# Design review: a minibinder against a Pseudomonadota sulfotransferase domain protein

Target sequence: MALGFSEIVNAAREKVAVPDPDSDSWKEGLEILLHDHTRQDRLTERGEMIVRNRYVETLAARMQVDEYIRRNPAVLDQPIDRPVFILGMPRTGTTMLSYMLDADPANRSMLRWEAYNAAPPAAPGALKTDPRCLAEVARDENMLKMAPKVAAAHFEPGDGPTECVHLIAQDFRSLMLAVTTTVPTYHDWLMFTDMTTAFEHRKRVLQILQSTNPGRWVLKMPSDSLFIRQLFKTFPDARVIWTHRDPYAVVGSSLGMRGNSRPMFEVDEGAEYMRQYFPLQLALHASRPLEVSAERPDDIYHCYYDELVADPLAQLKQIYRWLGNDWTETAEAGMQGWLDSNPQNKRGKHSYSLEEWGLTRKDLEPYFSDYLRVHPVARKDG

Starting binder sequence: MTFKELLEANGMTLDEFALLFLEKMLASDFFDYSAFDFTIVDDKLSDDEIIEKLEKEIQKFFS

The predicted pose of the binder on its target:
Amino acid sequence: MALGFSEIVNAAREKVAVPDPDSDSWKEGLEILLHDHTRQDRLTERGEMIVRNRYVETLAARMQVDEYIRRNPAVLDQPIDRPVFILGMPRTGTTMLSYMLDADPANRSMLRWEAYNAAPPAAPGALKTDPRCLAEVARDENMLKMAPKVAAAHFEPGDGPTECVHLIAQDFRSLMLAVTTTVPTYHDWLMFTDMTTAFEHRKRVLQILQSTNPGRWVLKMPSDSLFIRQLFKTFPDARVIWTHRDPYAVVGSSLGMRGNSRPMFEVDEGAEYMRQYFPLQLALHASRPLEVSAERPDDIYHCYYDELVADPLAQLKQIYRWLGNDWTETAEAGMQGWLDSNPQNKRGKHSYSLEEWGLTRKDLEPYFSDYLRVHPVARKDG
Amino acid sequence: MTFKELLEANGMTLDEFALLFLEKMLASDFFDYSAFDFTIVDDKLSDDEIIEKLEKEIQKFFS
């Protein structure tokens, strides 16, 4: 199966049988990804098939969204009111916050099943009973039959909240596309490209979703940290929850997770590429929001991981006060229910080291020094 | 029900499952899957061999 631009476009057309996207903005990222795959020549046959299917599904979702908007342009007249965005480095508690906030029915998360099925949106009141949602939940339940303890470890169910990386991927401008394979040109391009078209596409998807199932938007994407100025340009009344944790632990954990999974796609983990690109990319999550945070102190809430895990309900109460949201008995019960079902001792045991990746804390200090001056979350050596 | 029977019951290829499982694991800030051995999804192995190894790795990792 050739991994080519025309082949991906043709497969997407066949999958959804609707017109191509109205704009050309998605083409550049896809072209750069395909160039990197050819030039790097690291994909296995299985990896090439998986990547092709990911790009086809992503483009097909874009085509359906654009067609829905062509047929229903009035959805774009709706404002996105005071959306909440959870961001920060990965491995800093963004998922825990997302699930706890989702446990309050007054909040509206973007659900996993919706990410690729936004058009048409679920009928009013049918957000979790839509046949597309039920199919994903059934798949999850079947997956968990083979590993019952996975249910207790809480991974992303089809009817639970997911990340916006799937939405901005539909413009082929997403970190999701840059971390599983060796794409150095795409990675560098993504760090500096204009994200306007990707964020405007996300906004349009959110307008579709809220048109039938509204609520207080609570959205999560760690990599919004990289593009926080664009976030506020697209959503000027946004409120940001920024999670903070020891960045050296974050780098070690992230390299371990990413490196462990990359052989699914490529001939090996690509340790030199990972060492060269990922520590800086992670550091940009920490450094880029610093200036904007100083400019907009009332719009950003700082959530410290150690405090969050020590007393989650206390932290959520503070967040609700900051948001101006009522702390209801329903919200507290839902959050306590989630906590009861997701005890901390269900986490997998692991160890990781920067030395495994040819890195030391000294190597990383220049990347994090400005961040740690403002947010002194680094644990002492050892 | 064996893992192969589960895939068939869901109309799911091994590659579709592997991608879905990986995406769900990478999205989780709450649970660290870094010790999970993804190298068992190997071009040199047959689908039946991969399925058997994946079933054992899931049971081992989450036991």

All structures and outcomes here are computed predictions, and none has been tested by experiment.

## 1. A27L, F31V and F38E

What is modeled in this case is A27L in the binder's second helix with F31V and F38E in the following loop, and the set appears to impair binding. Neither this mutant nor the starting design has a reliable placement on the target, so contacts cannot explain the decline. The starting design remains the reference, the best design so far and the parent of the next mutant.

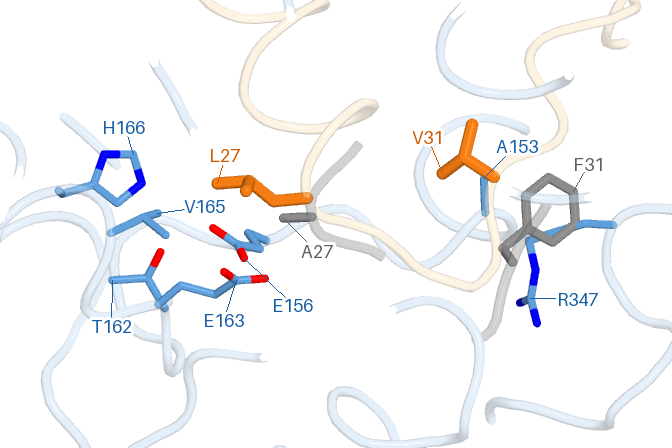
Binder substitutions F31V and A27L near target A153, E156 and H166, with old side chains in gray, new ones in orange and target residues in blue. Only one of the repeated predictions is pictured each time, with dashes for its possible hydrogen bonds; the text goes by what most predictions agree on, which may be fewer bonds.

## 2. D32L

Applied to the reference, D32L is predicted to disfavor binding. A charged side chain in the binder's loop becomes hydrophobic, which could be costly if it stays exposed to water, but the binding geometry is too uncertain to tell. D32 stays.

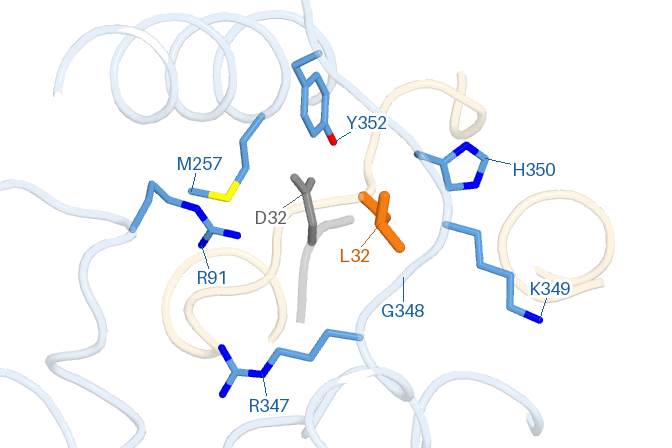
Binder substitution D32L with target R91, K349 and H350.

## 3. T39W

Predicted binding to the target after T39W: reduced, tentatively. A bulky indole replaces a small polar side chain in the binder's loop. The added surface does not settle the binder into a defined position, and the substitution is dropped.

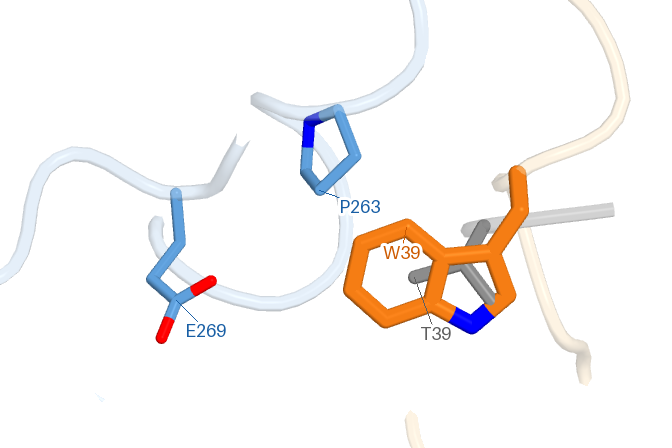
Binder substitution T39W with target P263 and E269.

## 4. D15N, F21L and A27G

The modeled mutant combines D15N, F21L and A27G, and it appears to weaken binding. The binder's second helix loses a charge and an aromatic ring and gains a glycine, which tends to destabilize helices. Any of these could matter, and there is no trustworthy complex to consult. The reference is unchanged.

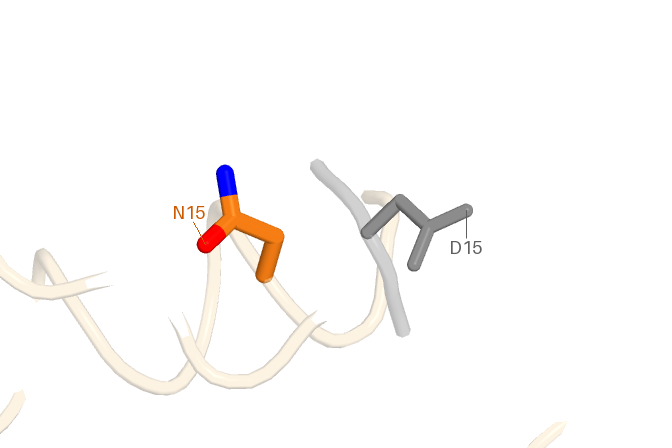
Binder substitution D15N, with the old binder overlaid on the new pose and no target residue near enough to draw.

## 5. F30D

Applied to the reference, F30D is computed to be about neutral for binding. The mutant does take up a definable position, with D30 in the binder's loop resting against target H154. That contact brings no clear advantage over the starting design, so F30 is kept.

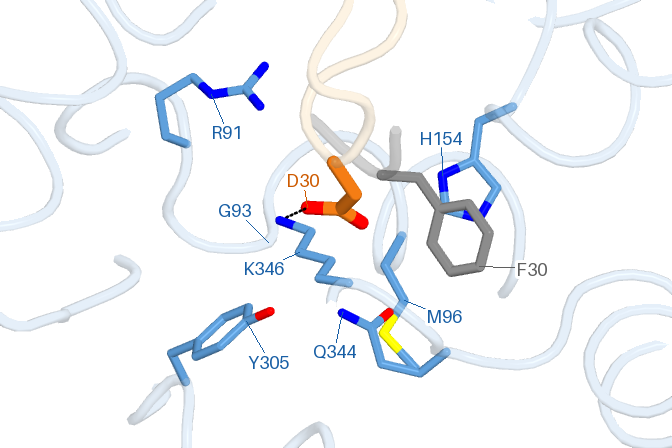
Binder substitution F30D with target R91, H154 and K346.

## 6. L6R, L26V and S63Q

Expected binding after L6R, L26V and S63Q: lower, tentatively. The binder's first helix trades a hydrophobic side chain for a charged one, its second takes a valine, a poorer helix former than leucine, and its last residue grows longer. With both placements unresolved, the cause remains open. None of the substitutions is carried forward.

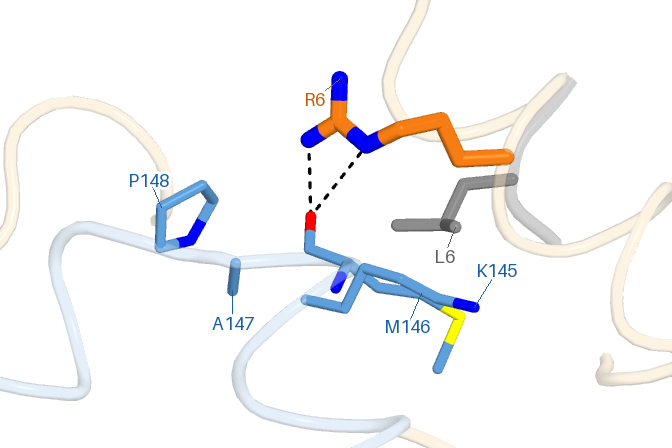
Binder substitution L6R near target K145 and M146, with the old binder overlaid on the new pose.

## 7. F3L

What is modeled here is F3L, in the binder's first helix, and it appears to enhance binding greatly. Where the reference has no dependable placement, the mutant has a defined interface, with binder L3 against target M146.

Leucine keeps the position hydrophobic but is smaller than phenylalanine and favors a helix. It plausibly fits better beside the flexible methionine, or lets the binder's own helices sit together properly. The gain belongs to this substitution alone, though the local contact may not explain all of it. This mutant becomes the reference.

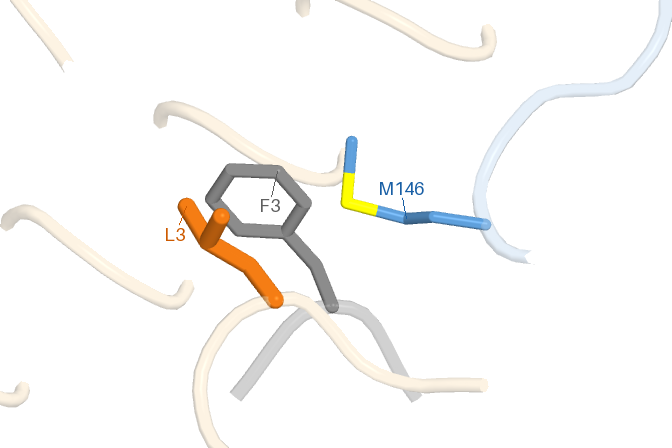
Binder substitution F3L with target M146.

## 8. Y33H

Applied to the new reference, Y33H is predicted to be roughly binding-neutral. In the binder's loop, Y33 lies against target A153, F155 and M257, and its backbone hydrogen bonds to target N260. The smaller H33 retains only M257.

Elsewhere, the backbone of binder M1 gains a hydrogen bond to that of target K145, and binder K24 bonds to the backbone of target F155. These gains may offset the lost packing. Y33 is retained.

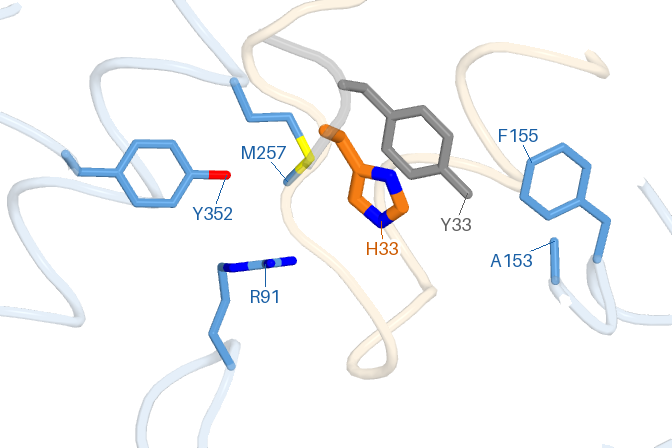
Binder substitution Y33H with target A153, F155 and M257.

## 9. L20W, L26E and F31I

Predicted binding after L20W, L26E and F31I: improved, tentatively. In the binder's second helix, W20 keeps the contact that L20 makes with target R139 and extends to target M143. Binder L26 only grazes target T180, M257 and S261, whereas E26 forms a salt bridge with target R258. In the loop, binder F31 skims target R91, A152, A153 and M257, while I31 settles against A153 and hydrogen bonds through its backbone to R91.

Binder K24, S34 and I58 also pick up contacts with target E156, M257 and M143 respectively, and binder Y33 loses target A153. Broader hydrophobic cover, a complementary charge and a better seated loop are all plausible contributors, but none is tested alone. The mutant becomes the reference, with all three substitutions joining F3L.

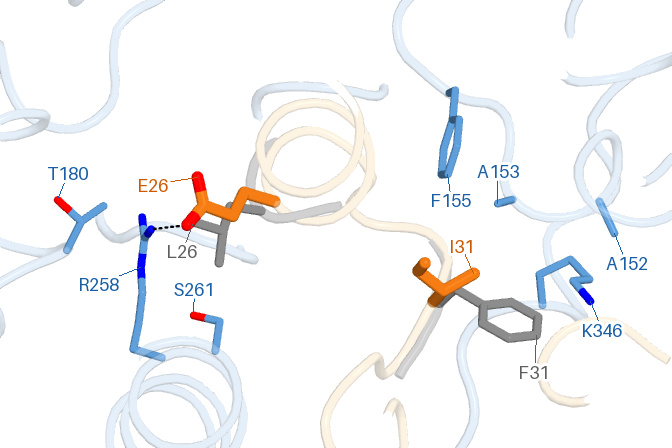
Binder substitutions F31I and L26E with target A153, F155, R258 and S261.

## 10. D15N

The substitution modeled in this case is D15N alone, and it appears to leave binding essentially unaffected. In the binder's second helix, D15 forms a salt bridge with target R46 and touches target I50. N15 hydrogen bonds to R46 and lies against both residues, so a neutral polar group seems able to stand in for the charge.

Binder K24 also shifts its packing from target E156 to R112, and binder V41 loses target R46. The reference keeps D15.

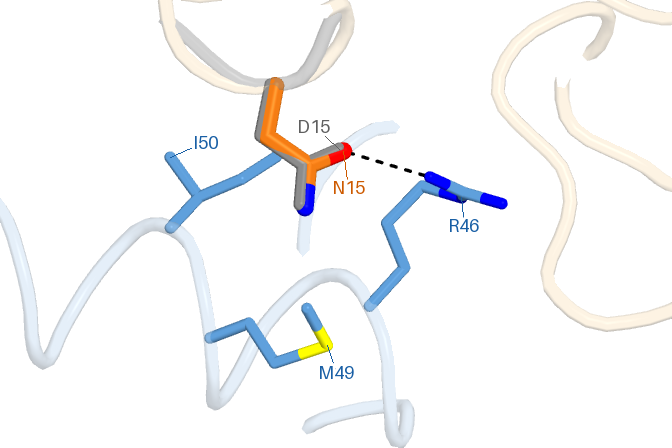
Binder substitution D15N with target R46, M49 and I50.

## 11. F30D

Applied to the current reference, F30D is again predicted to be about neutral. The ring of binder F30 sits among target Y99, H154 and W338. D30 gives up that aromatic packing for a hydrogen bond to H154, while neighboring binder D29 gains one to the backbone of target T95. Polar contacts apparently compensate for the ring in this part of the loop. The substitution is not adopted.

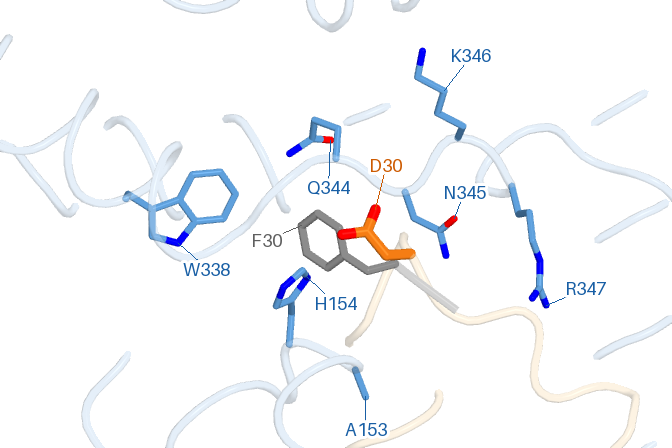
Binder substitution F30D with target H154, W338 and Q344.

## 12. N10E, M12E and D15E

Computed binding after N10E, M12E and D15E: unchanged, tentatively. In the binder's first helix, E10 reproduces the contact of N10 with target R139 and its hydrogen bond to target N142. In the adjoining loop, E12 replaces methionine packing against R139 with a salt bridge. Binder E15 preserves the salt bridge to target R46 and the contact with target I50, and also reaches target M49.

The backbones of binder D42 and L45 gain hydrogen bonds to R46, while binder L6 loses target M143. Exposed salt bridges often barely repay the cost of shedding water, which may explain the flat result. The reference stands.

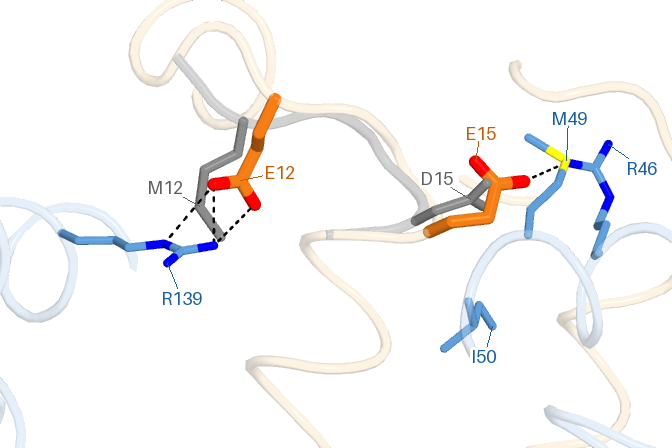
Binder substitutions D15E and M12E with target R46, M49, I50 and R139.

## 13. I50Q

What is modeled here is I50Q, in the binder's third helix, and it appears to impair binding severely. Binder I50 rests against target R46, and Q50 keeps that contact while adding a hydrogen bond. Binder D15 and F30 gain packing with target R46 and N342 respectively, and binder E55 loses target M146.

These changes do not account for so large a drop. One possibility is that the isoleucine also supports the binder's hydrophobic core, where an amide would fit poorly. Binder I50 stays.

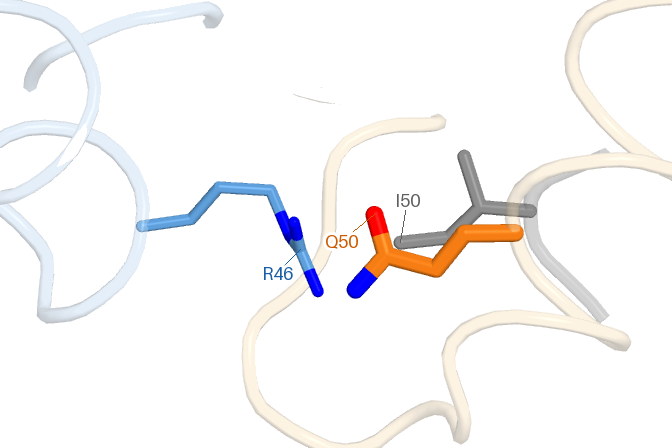
Binder substitution I50Q with target R46.

## 14. L6F, L22Q and V41S

Applied together to the reference, L6F, L22Q and V41S are predicted to disfavor binding. In the binder's first helix, F6 keeps the leucine's contacts with target N142, M143 and M146 and adds R139. In the second helix, L22 covers target S261, M264 and F265, but Q22 no longer reaches F265. In the loop, V41 lies against target R46 and M264, whereas S41 hydrogen bonds to target T44 and the backbones of P263 and M264.

Among other shifts, binder F17 moves from target M143 to M146, binder A18 loses target M264, and binder N10 loses its hydrogen bond to target N142. Poorer hydrophobic cover of M264 and F265 is a reasonable explanation, although no individual substitution can be blamed. All three are set aside.

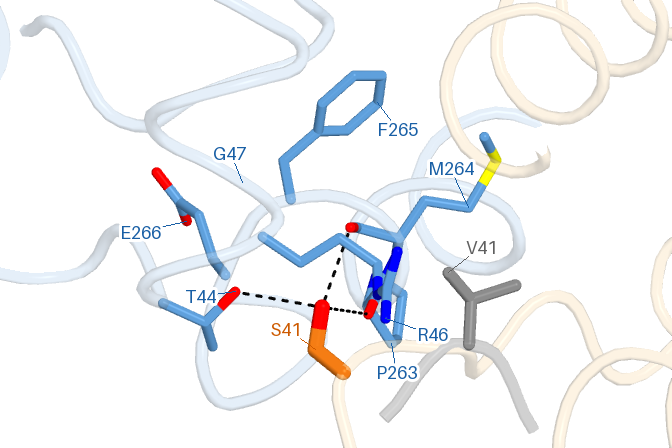
Binder substitution V41S near target T44, R46, P263 and M264, with the old binder overlaid on the new pose.

## 15. L14Q

Predicted binding after L14Q: sharply reduced, tentatively. Whether leucine or glutamine, this residue in the binder's second helix only brushes target R46. Farther away, binder L19 loses target R54, binder D29 loses its hydrogen bond to target T95, and binder D15 gains packing against R46.

A large penalty from a position with so little direct contact suggests a structural role, with the leucine perhaps holding the binder's helices in register. L14 is kept.

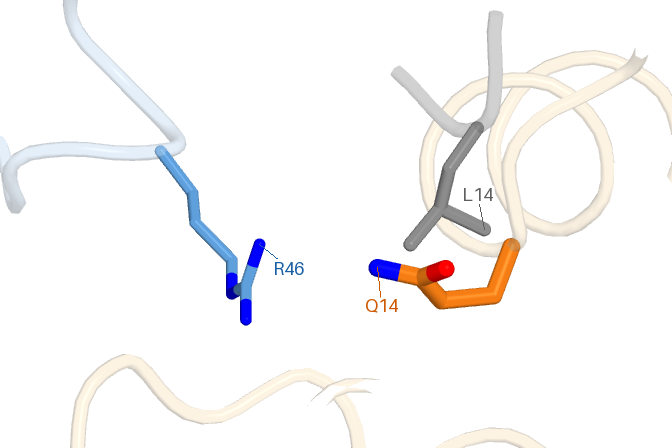
Binder substitution L14Q with target R46.

## 16. F30Y

The modeled substitution is F30Y, and it appears to leave binding much as it is. Binder F30 contacts target Y99, H154 and W338. Y30 keeps H154 but otherwise meets target A153, N342 and Q344. It also hydrogen bonds to the backbone of N342 and, through its own backbone, to that of target R347. The new contacts seem to be worth about as much as the old ones, and the reference keeps F30.

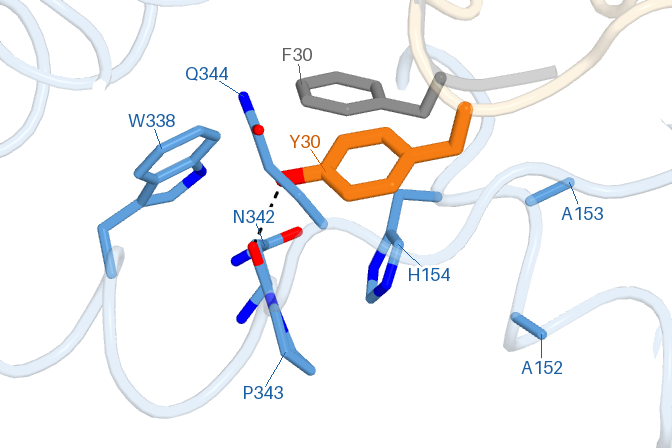
Binder substitution F30Y with target H154, W338, N342 and Q344.

## The best design and what the target wants

The best design is mutant 9, which carries F3L, L20W, L26E and F31I. It is predicted to bind far better than the starting design, through a confidently modeled interface.

Final binder sequence: MTLKELLEANGMTLDEFALWFLEKMEASDFIDYSAFDFTIVDDKLSDDEIIEKLEKEIQKFFS

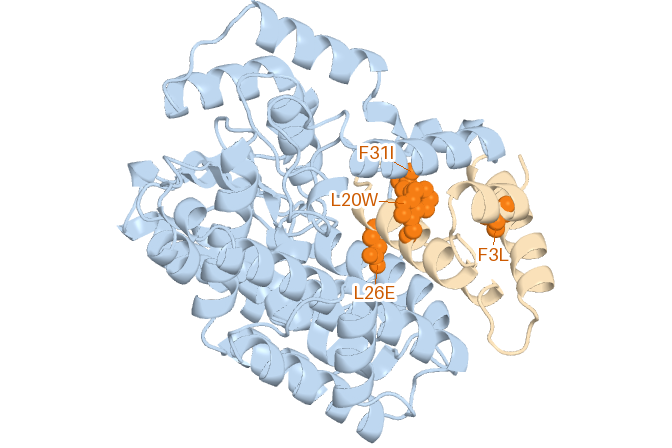
The whole final complex, with the target in pale blue, the binder in pale orange and side chains that differ from the start as orange spheres.

The predictions favor hydrophobic cover over two methionine-bearing patches of the target. Binder L3, L6, F17, W20, F21 and I58 gather around target M143 and M146, while binder A18, L19, L22, F38 and V41 cover the patch at target M264 and F265. Leucine in place of phenylalanine at position 3 is the best supported choice, since it gives a large predicted gain alone.

Around these patches, the favored design answers target arginines with acidic side chains: binder D15 and D47 pair with R46, E23 with R54 and R112, E26 with R258, and D29 with R91. The benefit of E26 is supported only together with W20 and I31, and further acids at binder positions 10 and 12, tried alongside D15E, bring no predicted gain. Some binder positions are permissive: 15 accepts asparagine, 30 accepts aspartate or tyrosine, and 33 accepts histidine in the background tested.

The predictions favor keeping binder L14 and I50 hydrophobic, as glutamine at either is very costly, possibly through the binder's own fold. With less certainty, they also argue against polar replacements for binder L22 and V41. At these positions, avoid giving up an aliphatic side chain for the sake of extra hydrogen bonds.